# Design review: a minibinder against a DUF3052 domain-containing protein

The target is a DUF3052 domain-containing protein from Actinomycetes.

Target sequence: MGLTPGMVVQELGWDSDTDDGLRVALEDAIDGDLVDGDYGNVVDAVLLWWRADDGDLVDGLVDSLTDLVGGGVIWLLTPKIGRPGAVDAADIAEAAPDAGLAQTTAASVSKDWAATRLVAPKSIT

Starting binder sequence: SPVARYRLRILERYVDRIKRLVAQGDPIYWFMLMVFQAYAKRWGEYGLAREDIERYTRRVRRALQ

Predicted starting complex, target first:
Amino acid sequence: MGLTPGMVVQELGWDSDTDDGLRVALEDAIDGDLVDGDYGNVVDAVLLWWRADDGDLVDGLVDSLTDLVGGGVIWLLTPKIGRPGAVDAADIAEAAPDAGLAQTTAASVSKDWAATRLVAPKSIT
Amino acid sequence: SPVARYRLRILERYVDRIKRLVAQGDPIYWFMLMVFQAYAKRWGEYGLAREDIERYTRRVRRALQ
């Protein structure tokens, strides 16, 4: 997931169904704790845990952009097909442009969770 | 409604971020403005009060001065 020591990574949408093993691995990779939605300063990346019943995905993605550095990355974490709250890849592909984001890749990151990498632009033309 | 309040909170956070970026001279504020305008328009048609959207739009306009 391209995370390195010293990065500030904001976690949004945490709940009891999140993957604790993945969270620990991510904190180890950045050599620090994830910050929450109340951090109040610029972040290098966002982890957004999102289930289909959390609401309109465009709302979640737009909210995730608020403190993100220009050119920063959102890792959208969604339950896999066959799990409660699964999110179709087509729905992600439709929502990302509506939030001004480009999808670059998707991958399985645990038994229950998939990650989609969404990028904000570095500059405006 | 709870959904409307969530969406208004998002708009309020965007106003605050745009103000900070303008004050810092960071050109990404134009991208954030574009997202703000599209998002405000999206929900103005579906349930946000027109007065609330106009209030946030005026705050953004002032921040651009």

All structures and binding outcomes here are computed predictions, not measurements.

## Y14→M and V35→W

The binder's Y14, on helix 1, hydrogen-bonds to the backbone of target V62 and lies against V62 and T66. Binder V35, on helix 2, also meets V62. Here Y14→M and V35→W are examined together. Predicted binding is diminished, and the starting design stays.

The candidate cannot be placed reliably on the target. The missing hydroxyl or crowding by tryptophan could be responsible.

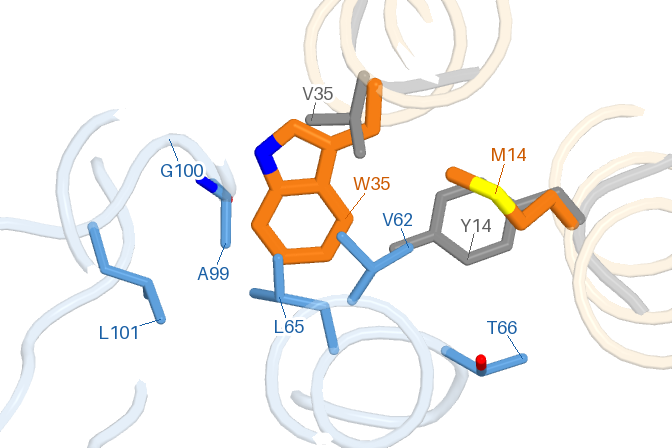
Y14→M and V35→W laid onto the earlier pose near target V62, L65 and T66, with old side chains gray, new ones orange and target residues blue. These views use one predicted model apiece and draw its polar contacts as dashes; only those that persist from model to model count as bonds in the text.

## Y39→N

On helix 2, Y39 hydrogen-bonds to target D59 and rests against D59 and V62. Y39→N leaves a weaker predicted binder and is dropped.

No dependable pose emerges. Asparagine is probably too short to reproduce tyrosine's contacts.

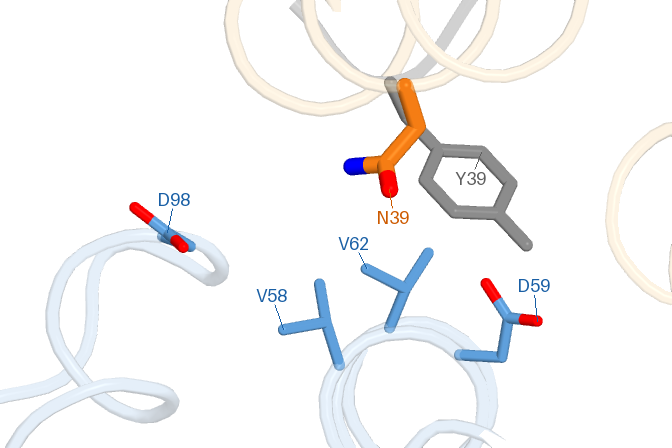
Y39→N with target V58, D59, V62 and D98.

## R7→K

The edit is R7→K, at a helix 1 arginine that forms a salt bridge with target D59. The modelled hold on the target is looser, so R7 stays.

The new contacts are uncertain. Lysine keeps the charge, which suggests that arginine's reach or its forked hydrogen-bonding group matters.

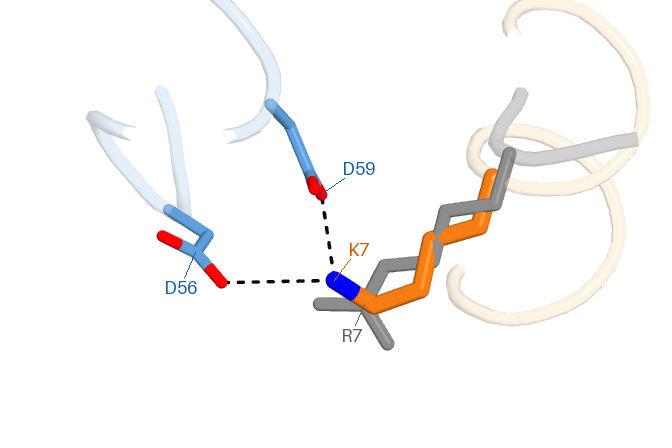
R7→K with target D56 and D59.

## W30→P

W30, early in helix 2, leans on target I124. If W30→P is tested, it is expected to come out far ahead of the starting design. This candidate becomes the best design so far.

P30 still meets I124, and contacts appear elsewhere: binder Y6, R17 and Y39 reach target D59, T66 and V58, respectively. Proline restricts the backbone and often suits a helix's first turn, so it may help seat the whole binder.

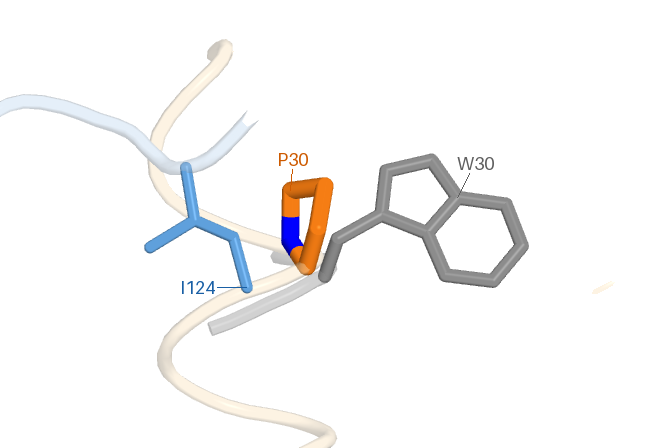
W30→P beside target I124.

## I10→E

I10, on helix 1, sits against target D59 and D63. Following I10→E, predicted affinity decreases sharply relative to the best design so far, and the edit is discarded.

The binder's placement is unresolved. A negative charge between two aspartates is likely to be repelled.

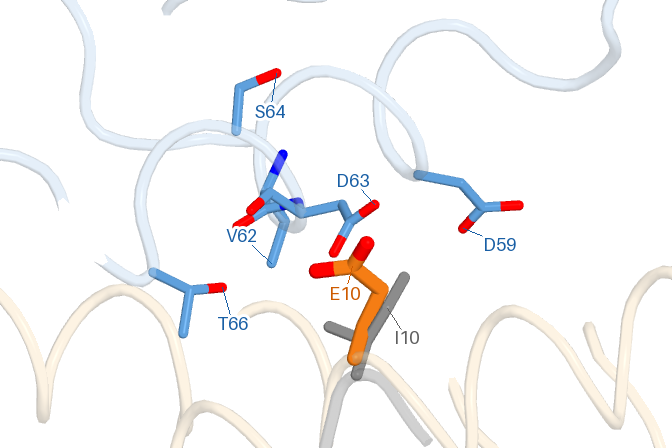
I10→E laid onto the earlier pose, near target D59, V62 and D63.

## R13→Y

R13, on helix 1, makes salt bridges with target D63 and D67 and touches T66. Here R13→Y is examined. Computed binding is greatly diminished, so arginine remains.

There is no trustworthy pose to inspect. Tyrosine removes the charge, but the trouble may instead be fitting a rigid, bulky ring against this polar surface.

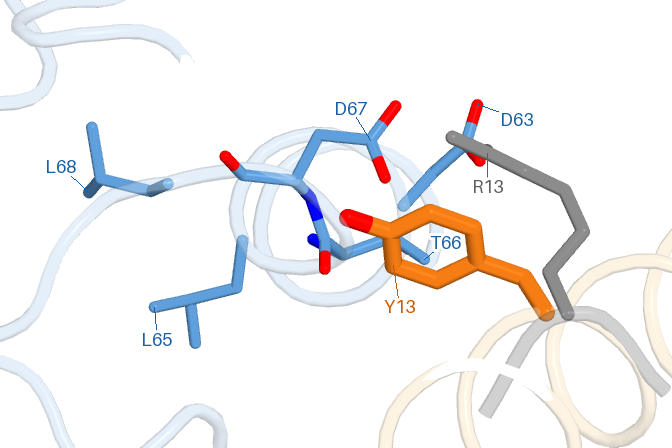
R13→Y laid onto the earlier pose, near target D63, T66 and D67.

## I28→F

I28, on helix 2, touches the target's loop residues G70 and K122. I28→F makes a stronger predicted binder and is carried forward with P30.

The ring lies across target V69, G70, A120 and P121. Meanwhile, binder Y14 and R17 lose their packing against target T66, and binder R20 loses its salt bridge to target D67. Broader coverage of the loops appears to outweigh these losses.

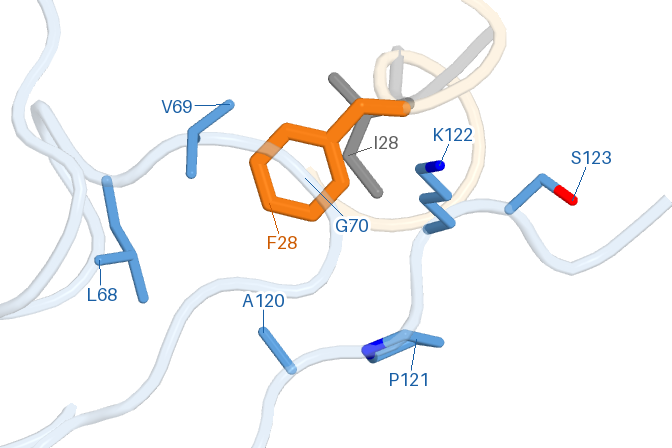
I28→F among target V69, G70, A120, P121 and K122.

## R17→G

The edit is R17→G, at a helix 1 residue that hydrogen-bonds to the backbone of target T66 and L68 and rests on D67. The predicted hold is much looser, and R17 is kept.

No clear binding arrangement results. Glycine has no side chain to reach the target's backbone, and its flexibility may also destabilize the helix.

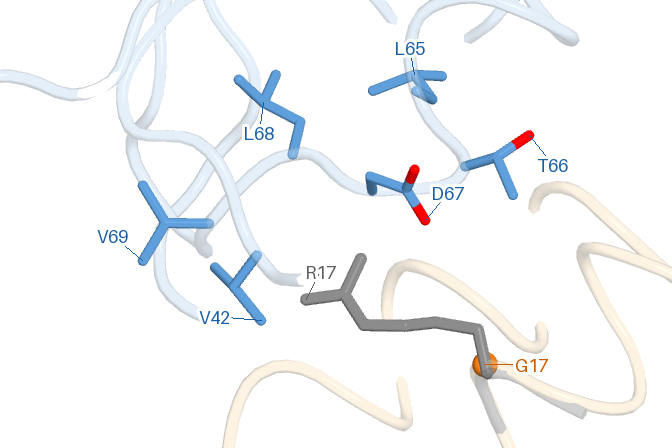
R17→G laid onto the earlier pose, near target T66, D67 and L68.

## R7→M and I10→F

Binder R7 now forms salt bridges with target D56 and D59, while binder I10 touches target D63. A candidate with R7→M and I10→F is expected to finish far behind the best design so far. Neither edit is retained.

Its contacts cannot be assigned with confidence. Losing the salt bridges is a plausible cause, given that even lysine falls short at position 7, but phenylalanine's bulk could contribute.

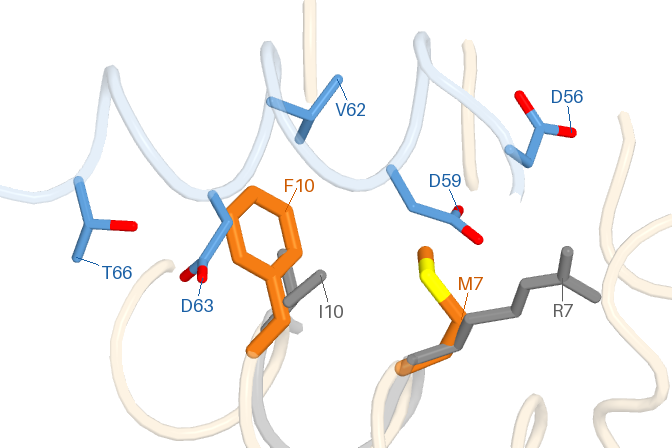
R7→M and I10→F laid onto the earlier pose, near target D56, D59 and D63.

## W43→V and Y46→R

On helix 2, W43 rests against target D56, and Y46 has no consistent partner on the target. Following W43→V and Y46→R, predicted affinity increases greatly. Both edits join the best design so far.

V43 only grazes target D59, R46 only brushes target D56, and binder M32 gains contact with target T66. These contacts hardly explain so large a gain. Less aromatic bulk and more positive charge may suit this acidic patch, but neither edit can be credited alone.

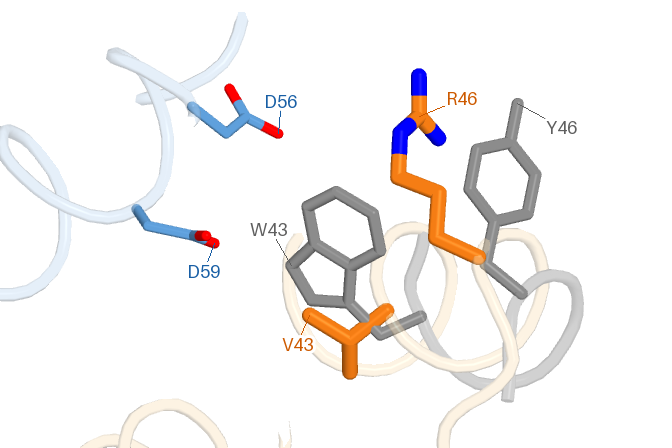
W43→V and Y46→R with target D56 and D59.

## Y39→M

Binder Y39 still hydrogen-bonds to target D59 and lies against D59 and V62. Here Y39→M is examined. Modelled binding is greatly diminished, and tyrosine stays.

Methionine touches target D59, V62 and D63 but makes no hydrogen bond. Binder R42 also trades its salt bridge with target D98 for one with D59. Together with Y39→N, this suggests that the site needs a hydrogen-bond donor held out at the length of tyrosine's ring.

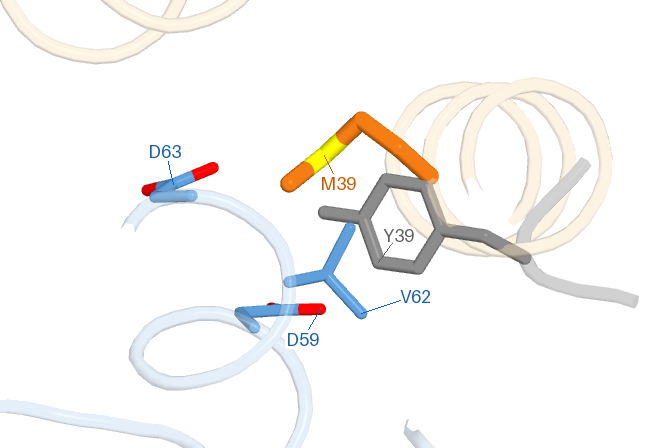
Y39→M with target D59, V62 and D63.

## I10→T

Binder I10 contacts target D63. If I10→T is tested, it is predicted to come out about level with the best design so far, which keeps isoleucine.

Threonine touches target V62 and D63 and hydrogen-bonds to D63. The new bond may only repay the cost of stripping water from the polar groups.

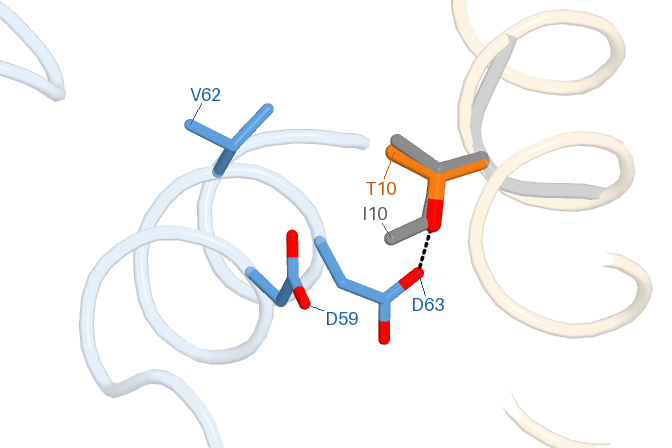
I10→T with target D59, V62 and D63.

## R13→N

At this stage, binder R13 pairs with target D63 and touches T66. Following R13→N, computed affinity is roughly maintained, and the edit is not adopted.

Asparagine keeps the T66 contact without the salt bridge, so the charge seems dispensable here. That points to shape as tyrosine's problem, although R13→Y is made in a design where arginine also pairs with target D67.

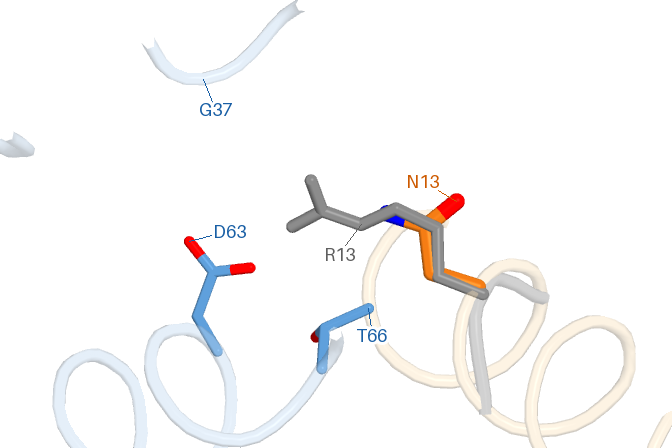
R13→N with target G37, D63 and T66.

## F31→L and V35→E

On helix 2, F31 nestles among target L65, G100, P121 and I124, and binder V35 meets target V62 and L65. Here F31→L and V35→E are examined together. Predicted binding is severely diminished, and both are set aside.

The candidate has no reliable docked position. Leucine may underfill the pocket, and glutamate would press a charge against nonpolar side chains. Their shares of the loss cannot be separated.

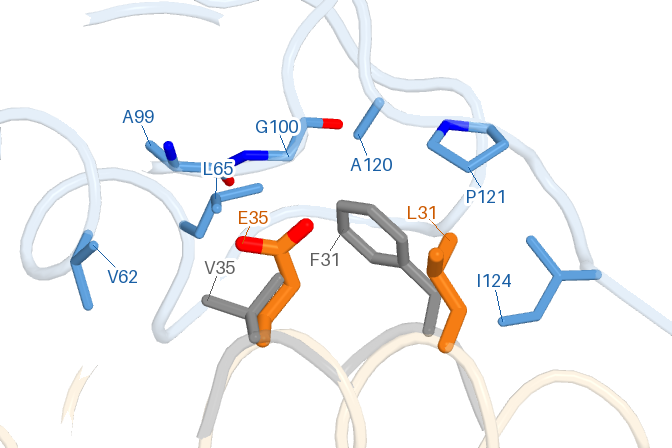
F31→L and V35→E laid onto the earlier pose, near target V62, L65, P121 and I124.

## I10→N and Y14→L

Binder I10 touches target D63, while binder Y14 lies against target V62 and hydrogen-bonds to its backbone. I10→N with Y14→L leaves a binder predicted to be about equally good, so the best design so far is unchanged.

N10 hydrogen-bonds to the backbone of target D59 and touches V62 and D63, while L14 meets target V62 and T66. Binder R9 gains salt bridges to target D38 and D63, and binder R13 a hydrogen bond to T66. Binder M32 and V35 lose contact with T66 and V62, respectively. The gains and losses may cancel, and Y14's hydroxyl appears dispensable in this combination.

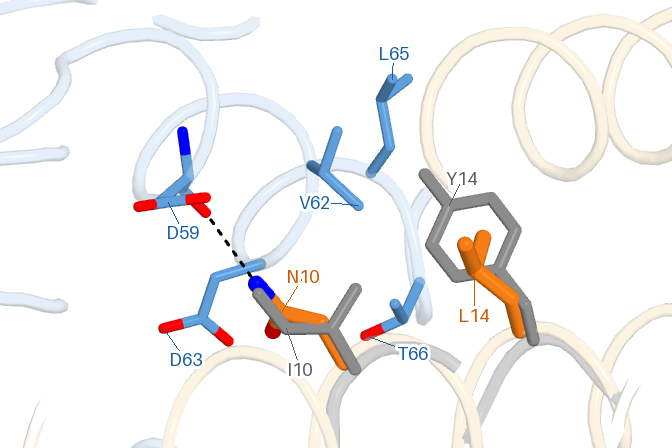
I10→N and Y14→L with target D59, V62, D63 and T66.

## F31→I

The edit is F31→I, at the binder ring that spans target L65, G100, P121 and I124. The computed hold is much looser, so phenylalanine stays.

Isoleucine reaches only P121 and I124, and binder F28 loses target V69, A120 and P121. Binder R9 gains a salt bridge to target D38, and binder R13 a hydrogen bond to the backbone of target D63, apparently without compensating. The F31 ring probably both fills the pocket and helps keep F28 against the loops.

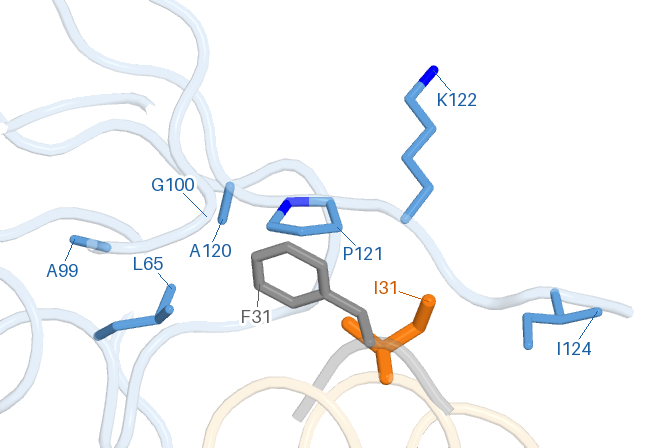
F31→I with target L65, G100, P121 and I124.

## What this target wants from a binder

The best design overall carries W30→P, I28→F, W43→V and Y46→R. It is predicted to bind far better than the start, and its interface is modelled with confidence.

Final binder sequence: SPVARYRLRILERYVDRIKRLVAQGDPFYPFMLMVFQAYAKRVGERGLAREDIERYTRRVRRALQ

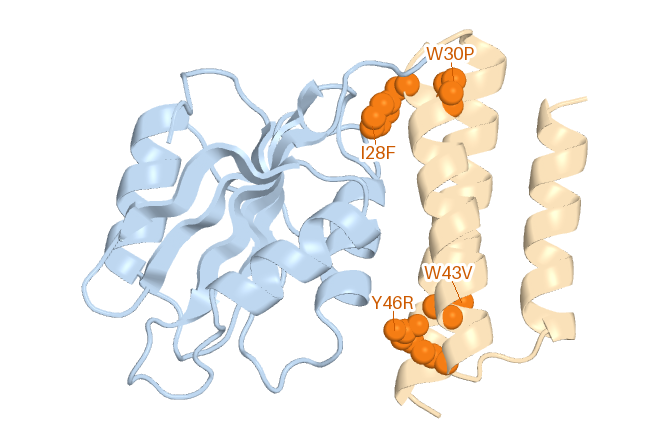
The whole final complex, with the target pale blue, the binder pale orange and side chains that differ from the start as orange spheres.

The predictions favor a nonpolar patch on binder helix 2. It has phenylalanine at 31 for the pocket around target L65 and P121, phenylalanine at 28 across the neighboring loops, and proline at 30 beside target I124. Valine suits 35, though its replacements appear only in paired edits.

Around that patch, they favor long side chains that donate hydrogen bonds: R7 for target D56 and D59, Y39 for target D59, and R17 for the backbone of target T66 and L68. Binder R42 bridges target D56 and D98 but is never varied. Valine at 43 and arginine at 46 are favored as a pair.

Binder positions 10 and 13 tolerate some small, neutral polar residues, and 14 accepts leucine alongside N10. The predictions argue against an acid at 10, tyrosine at 13, a smaller aliphatic side chain at 31, and giving up R7, R17 or Y39.